# Substitutions in a nanobody directed at a DUF721 protein

The target was a DUF721 domain-containing protein from Bacteroidota, and the binder was a 121-residue nanobody. All structures and outcomes described here were computed, and none was measured.

Target sequence: MRQKNDFTLAEAMRAMIQEYRLGTQLNEVRIQGLWAKLMGKTISTYTSQITVRKGVLYLTILSGPLKHELSYAKDKIRDLINEELGESYIQDVVIR

Starting nanobody: EVQLVESGGGVVQPGGSLRLSCAASGFPIRNFPMGWVRQAPGKGPEWVSAILGQRGKTYYADSVKGRFTISRDNSKNTLYLQMNSLRPEDTALYYCAKDDPFLQPSSIDISSQGTLVTVSS

Predicted complex (target, then binder):
Amino acid sequence: MRQKNDFTLAEAMRAMIQEYRLGTQLNEVRIQGLWAKLMGKTISTYTSQITVRKGVLYLTILSGPLKHELSYAKDKIRDLINEELGESYIQDVVIR
Amino acid sequence: EVQLVESGGGVVQPGGSLRLSCAASGFPIRNFPMGWVRQAPGKGPEWVSAILGQRGKTYYADSVKGRFTISRDNSKNTLYLQMNSLRPEDTALYYCAKDDPFLQPSSIDISSQGTLVTVSS
């Protein structure tokens, strides 16, 4: 049986993340971690960098054809990510 | 499946050094918050250090700042904790942890065994 101490270990890690939240964009890290789930393995494989600056999600895509296809889906990407985060964190998406 | 396997614990004298390793599989460590937590015998657990996301920013508990260094090798999918100037108070079972940023309310994967660090003369 999992003990209360096991939940406390997980909560200790979360407390650490919250303690440093002022110096970190936690939603950026969350987007990085959920990217494969949201977009699938193929898109995830060709995505080399995921960053957020001032509400703009920057995606570095290593495939020209994929970059072109994703450029037509920027609003859908924004909405999907914001829905998963539960807040309107991303305002715009830039495909590089 | 997510697996976290830690190693590198042992018995060391005060002032000594150890390096802990955590081999991860089932996910790329560069995309997730990763860290070390510890639990001394008979005490509550305590976070030690973390390294977050693709930027790799690091964080330390005050009790270990200046003595411990978290790092990772993304090509080996392995997390490290270099522990220098060890003190008896650092004696604990050390666990490697991964945060899952899209599961709510909480889904932290923590290594099952821990690696024991004993600092005694």

Residues are numbered sequentially along each chain, without an antibody numbering scheme.

The starting nanobody laid its framework against a helical stretch of the target. Binder V37, P45, Y95 and I110 gathered around target L9, while binder W47 lay across target A12, M16 and Y20. On the same stretch, binder D99 formed a salt bridge with target R14.

The binding loops reached a second helical stretch. Binder N31, F32 and P33 met target Q32, G33 and V29, respectively, and binder P101 and F102 rested on target R30 and L34. Binder R55 paired with target E28, and binder Q54 donated a hydrogen bond to the backbone of target I50 in a neighbouring strand. Each step below altered the template, meaning the best design up to that point.

## Step 1: Y59→V

With Y59→V, predicted binding came out weaker than for the template. The tyrosine had rested against target Y20, whereas the valine variant could not be placed on the target with confidence. A short, branched side chain probably could not reproduce the contact between the aromatic rings. Tyrosine was retained.

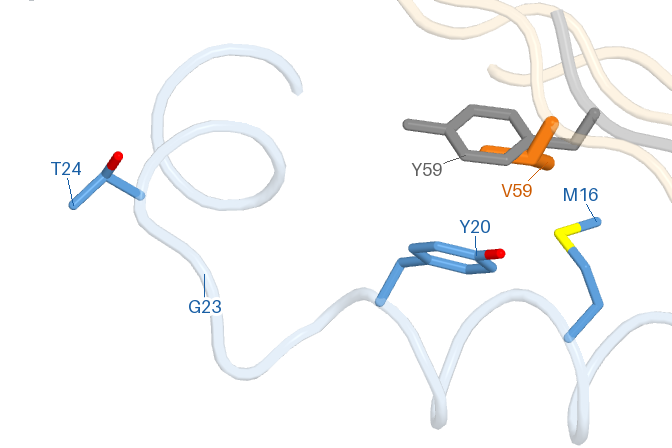
Y59→V, with the old side chain in gray, the new one in orange, and target M16, Y20, G23 and T24 in blue. These views use one predicted model apiece and draw its polar contacts as dashes; a bond that most other predictions lack is treated as absent in the text.

## Step 2: L52→G

The L52→G variant was expected to bind the target less well and was set aside. Leucine had only grazed target L26 and V29, yet no reliable binding arrangement emerged without it. Glycine may have left a gap or made the loop too flexible.

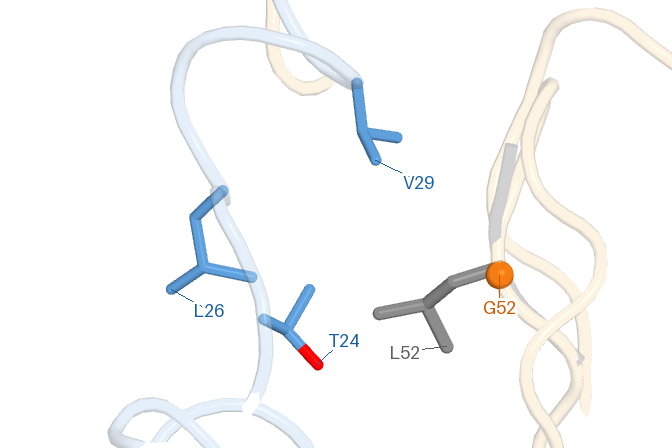
L52→G, overlaid on the earlier design's pose, with target T24, L26 and V29.

## Step 3: K98→V

For K98→V, the predicted outcome was a loss of affinity, so lysine stayed. It had made no persistent contact with the target, and the variant's position was uncertain. The contacts did not explain the loss, although lysine may have supported the base of the third binding loop.

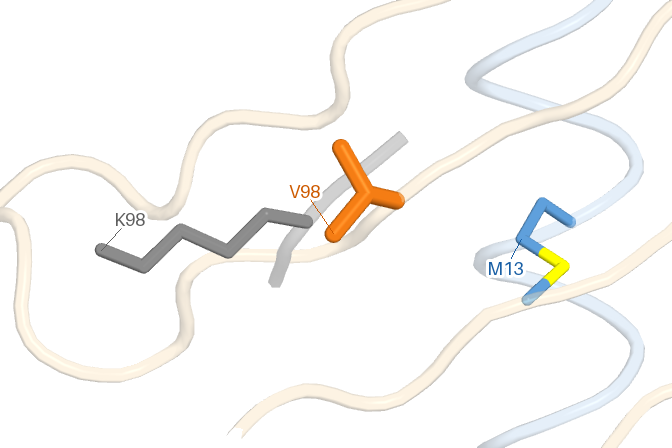
K98→V, shown with target M13.

## Step 4: D99→Q

Carrying D99→Q, the nanobody was predicted to be a stronger binder than the template. Aspartate had paired with target R14 and touched I17, while glutamine lay against target M13. Binder L103 now reached target I17, and binder I110 lost contact with target A10. A neutral amide may have suited these largely nonpolar surroundings better than a charge, even at the cost of a salt bridge. The variant became the template.

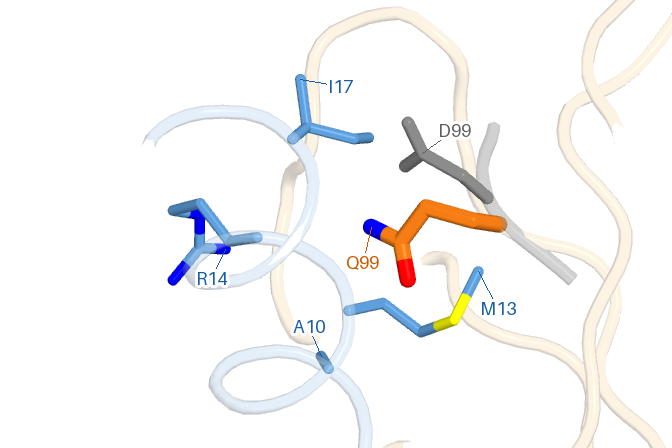
D99→Q among target A10, M13, R14 and I17.

## Step 5: Y59→V

With Y59→V made in the new template, computed binding again came out weaker. Here the tyrosine had contacted target M16, Y20 and L22, and valine once more left the complex poorly defined. The same result in both backgrounds suggested that this hydrophobic patch needed the reach of the ring, which was kept.

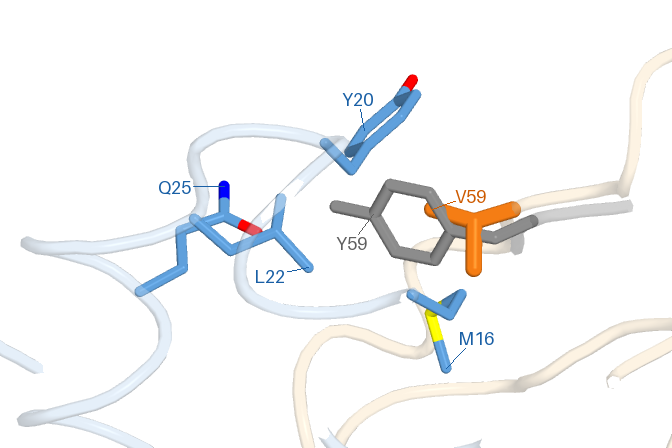
Y59→V beside target M16, Y20, L22 and Q25.

## Step 6: L52→S

The L52→S variant was predicted to bind far worse and was dropped. Leucine had brushed target M16, L22 and V29, while serine gave no dependable placement. Such light contacts hardly accounted for so large a loss. Together with the glycine result, it suggested that nonpolar bulk here helped to fill the interface or shape the loop.

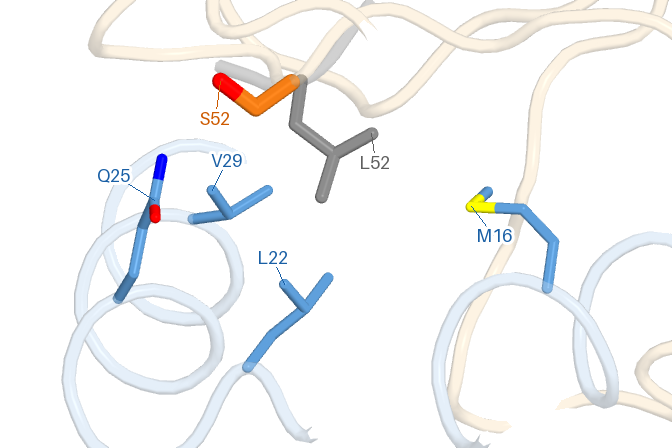
L52→S, superimposed on the earlier design's pose, with target M16, L22, Q25 and V29.

## Step 7: Q54→K

The prediction for Q54→K was a large loss of affinity. Glutamine had lain against target Q32, Q49 and I50, hydrogen bonding to the I50 backbone and, through its own backbone, to Q32. The lysine variant had no well-defined position on the target. A longer, charged side chain was probably a poor substitute for the amide beside the strand, and glutamine remained.

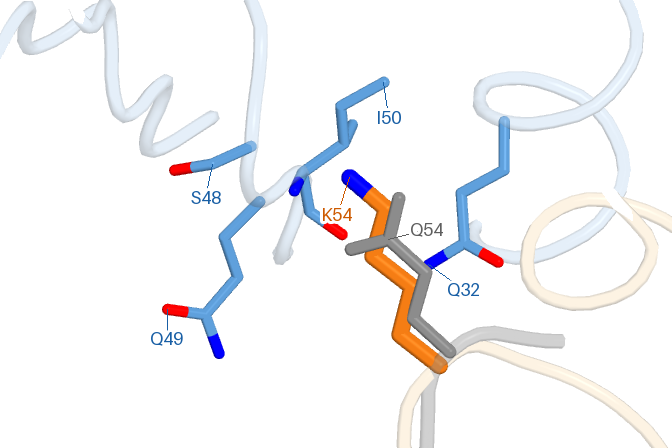
Q54→K, laid onto the earlier design's pose, with target Q32, S48, Q49 and I50.

## Step 8: P33→V

Carrying P33→V, the nanobody was predicted to bind more strongly than the template. Proline had pressed against target V29, whereas valine only skimmed target M13, M16, L26 and V29. Binder W47 also gained contact with target M13. Valine's own contacts did not explain the improvement, which may have come from a small adjustment in how the surfaces met. The substitution was carried forward.

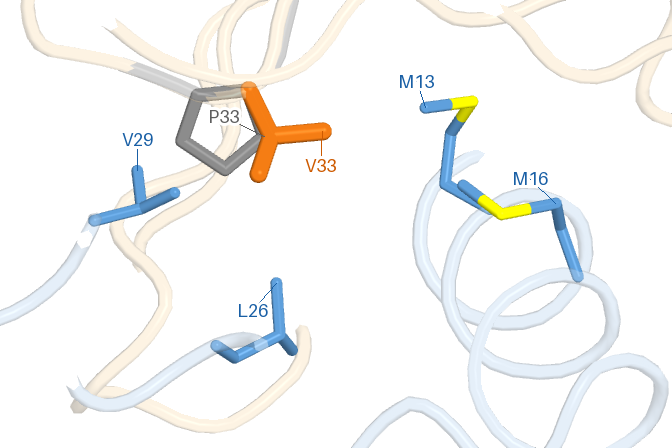
P33→V among target M13, M16, L26 and V29.

## Step 9: F102→D

With F102→D, modelled binding came out weaker, and phenylalanine was kept. Its ring had covered target R30, L34 and L85, but aspartate found no lasting partner. Binder P101 lost its backbone hydrogen bond to target R30, and binder V37 lost contact with target M13. A small carboxylate was presumably ill suited to a leucine-lined surface, despite the nearby arginine.

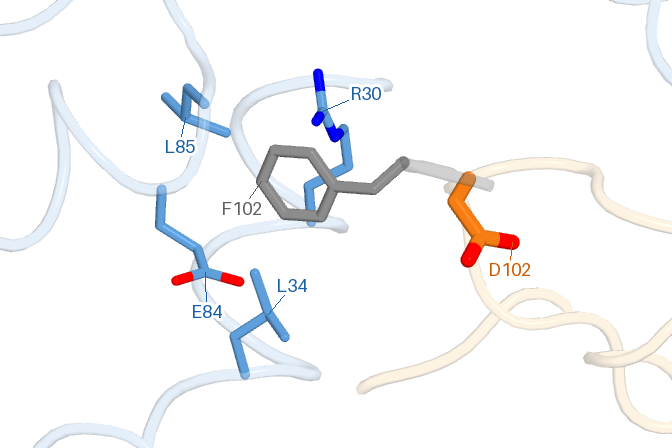
F102→D with target R30, L34, E84 and L85.

## Step 10: P101→G

The P101→G variant was expected to bind the target better, and it became the template. Glycine preserved the backbone hydrogen bond to target R30 but gave up proline's packing against target V29 and R30. Binder Y59 also lost contact with target M16, binder F102 with target L85, and binder K65 its hydrogen bond to target Y20. These losses did not explain a gain, though removing the proline ring may have relieved strain in the loop.

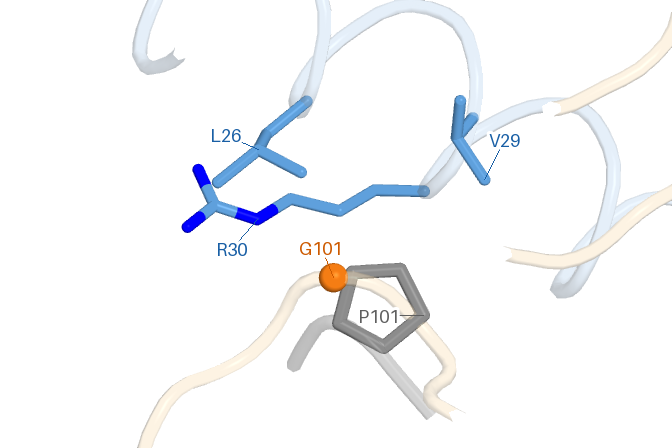
P101→G near target L26, V29 and R30.

## Step 11: D100→Y

For D100→Y, the expected result was lower affinity. Aspartate had made only glancing contact with target V29 and R30, and tyrosine added an equally faint touch on L34. Meanwhile, binder F102 lost its packing against target L34, as did binder I108 against target M13. The ring seemed to disturb its neighbours while contributing little, so aspartate stayed.

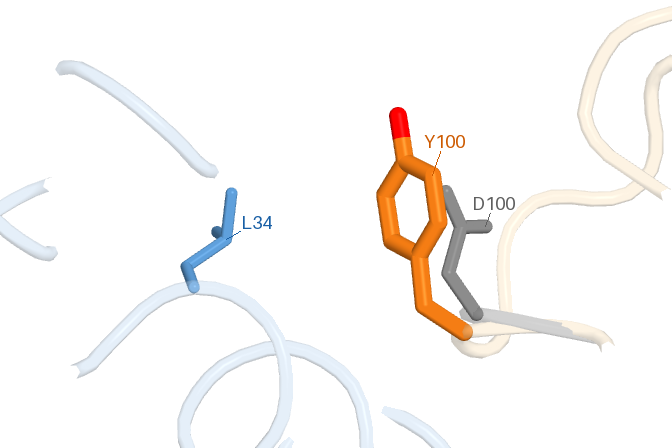
D100→Y, shown with target L34.

## Step 12: N31→I

Carrying N31→I, the nanobody was computed to be a far weaker binder than the template. Isoleucine still met target Q32, but the hydrogen bond joining its backbone to that of target G33 disappeared. So did the hydrogen bonds from binder R30 to target S48 and from the binder Q54 backbone to target Q32, along with binder R55's packing against target E28. Branching close to the backbone may have distorted this polar region. Asparagine was retained.

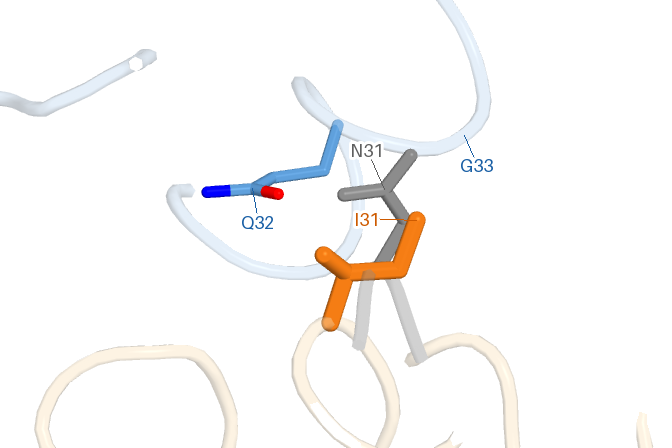
N31→I beside target Q32 and G33.

## Step 13: L103→F

With L103→F, predicted binding came out stronger than for the template. Leucine had contacted target R14 and I17. Phenylalanine kept those partners, extended to target M13, M16 and L26, and formed a backbone hydrogen bond to R14. Binder V33 also settled against target V29, and binder W47 against target A15 and E19. The larger ring appeared to fill a hydrophobic space between the helical stretches, and it entered the template.

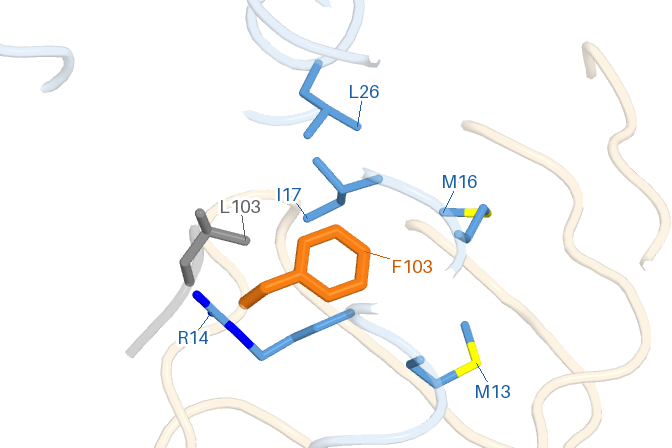
L103→F among target M13, R14, M16, I17 and L26.

## Step 14: V33→Y

The V33→Y variant was predicted to bind far worse and was not kept. Tyrosine exchanged valine's contact with target V29 for target M13 and M16. Although binder A97 gained contact with target M13, binder W47 lost target M13 and E19, and binder A50 lost target M16. The bulky ring probably competed for a surface that other binder residues already occupied.

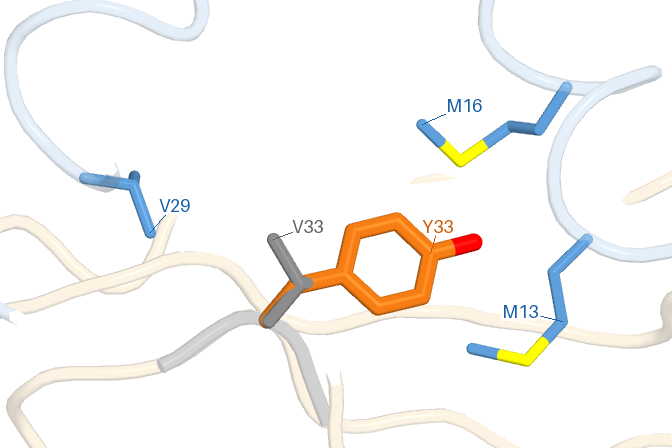
V33→Y with target M13, M16 and V29.

## Step 15: V33→L

The computed outcome of V33→L was a loss of affinity. Leucine contacted target M16 in place of V29, and the backbone hydrogen bond between binder N31 and target G33 was lost. Binder P45 and W47 also parted from target A12 and A15, respectively. Even a modestly longer side chain seemed to upset the fit, so valine remained.

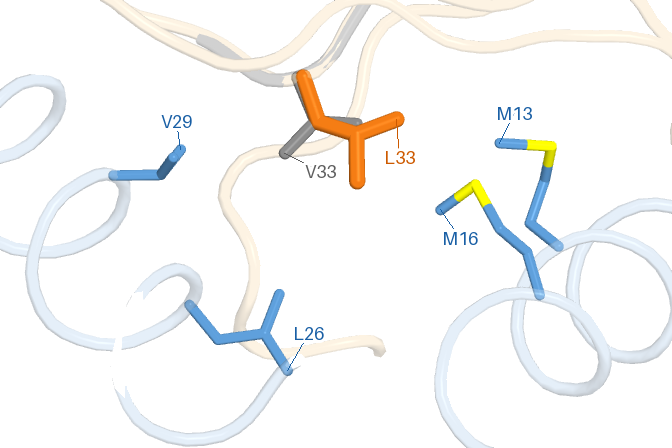
V33→L near target M13, M16, L26 and V29.

## Step 16: F102→A

Carrying F102→A, the nanobody was expected to be a weaker binder, and the template stood. Alanine touched target R30 but fell short of L34, which the ring had covered. Binder L52 gained contact with target L26, but the losses included binder V33's contact with target V29 and binder G101's hydrogen bond to target R30. Since aspartate had also fared worse here, the missing hydrophobic surface was a likely common cause.

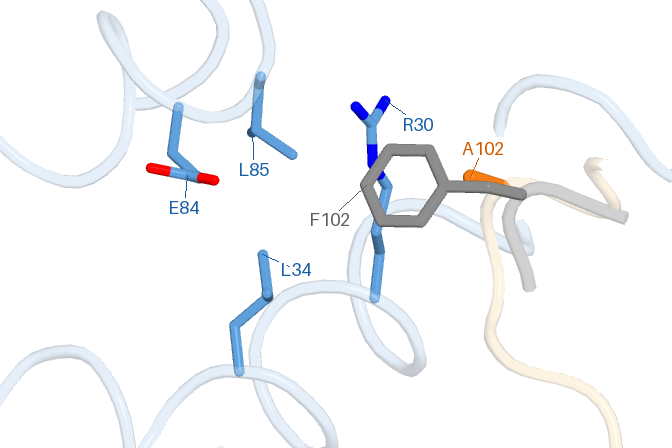
F102→A with target R30, L34, E84 and L85.

## Step 17: R55→Y

With R55→Y, modelled binding came out far weaker than for the template. Arginine had formed a salt bridge with target E28, lain against E28 and T51, and hydrogen bonded to the backbone of target V52. Tyrosine maintained no contact with the target. Arginine's charge and hydrogen bonding apparently outweighed any repulsion from nearby target R53, and it was retained.

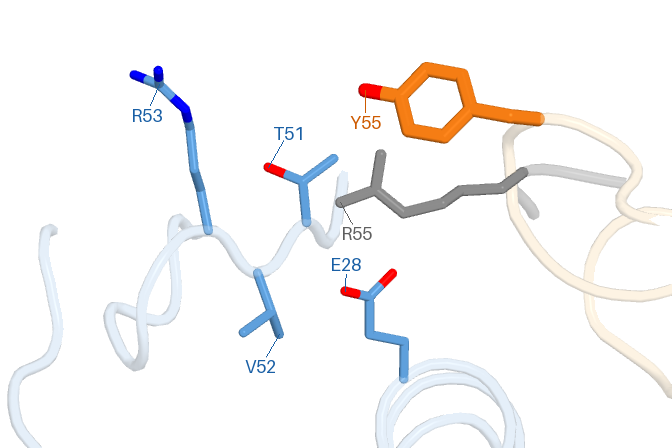
R55→Y beside target E28, T51, V52 and R53.

## Step 18: Q54→R

The Q54→R variant was predicted to bind far worse and was discarded. Arginine preserved the contacts with target Q32, but its packing shifted from target Q49 to I50, and its side-chain hydrogen bond moved from the I50 backbone to that of target S48. Binder V37 also lost contact with target L9. These changes only partly explained the large loss. As with lysine, extra length or positive charge may have spoiled the fit against the strand.

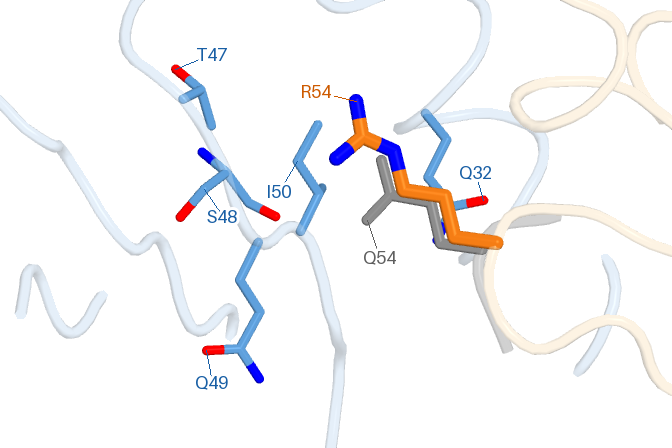
Q54→R with target Q32, T47, S48, Q49 and I50.

## Step 19: F103→V

For F103→V, the predicted outcome was reduced affinity, so phenylalanine stayed. Valine kept the backbone hydrogen bond to target R14 but none of the ring's packing against target M13, R14, M16, I17 and L26. Binder L52 and Y59 gained contacts with target L26 and Q25, while binder V33, P45 and W47 lost theirs with target V29, A12 and M13, respectively. Valine was probably too small for a space that phenylalanine had filled better than leucine.

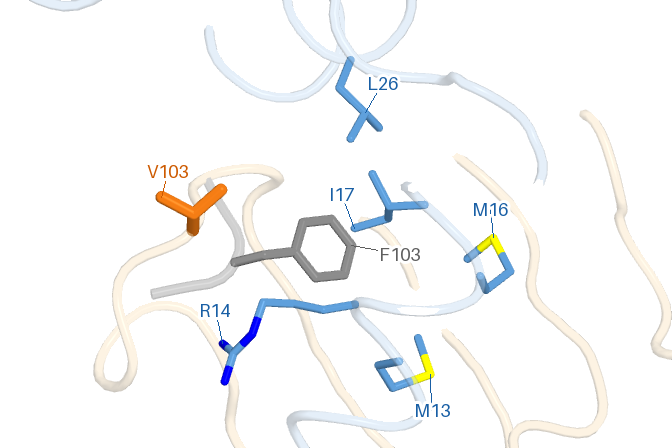
F103→V among target M13, R14, M16, I17 and L26.

## The final design and the target's preferences

The best design combined P33→V + D99→Q + P101→G + L103→F. It was predicted to bind far better than the starting nanobody, and its interface was modelled with confidence.

Final nanobody: EVQLVESGGGVVQPGGSLRLSCAASGFPIRNFVMGWVRQAPGKGPEWVSAILGQRGKTYYADSVKGRFTISRDNSKNTLYLQMNSLRPEDTALYYCAKQDGFFQPSSIDISSQGTLVTVSS

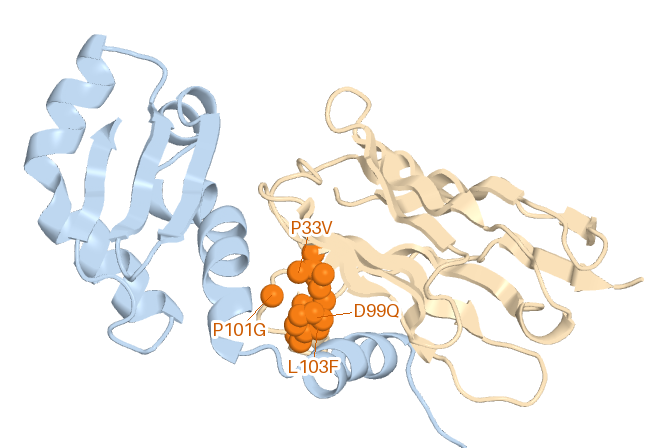
The whole final complex, with the target in pale blue, the binder in pale orange, and side chains that differ from the start as orange spheres.

The predictions favoured aromatic side chains over the hydrophobic surface of the target's helices. Binder F103 spanned target M13, M16, I17 and L26, binder F102 covered target R30 and L34, and binder Y59 met target M16, Y20 and L22. Binder W47 and the framework residues around target L9 completed this surface, although they were never varied.

Near the target's strands, the predictions favoured particular polar groups. These were glutamine at binder position 54 for the target I50 backbone, arginine at 55 for target E28 and the V52 backbone, and asparagine at 31 beside target Q32 and G33. Elsewhere in the binder, they preferred compact valine at 33, leucine at 52, neutral glutamine at 99 and glycine at 101, with K98 and D100 left in place.

By the same predictions, the changes to avoid in the binder were shrinking the side chains at 52, 59, 102 or 103, enlarging those at 33 or 100, placing a long cationic residue at 54, and trading the polar groups at 31 or 55 for more hydrophobic ones.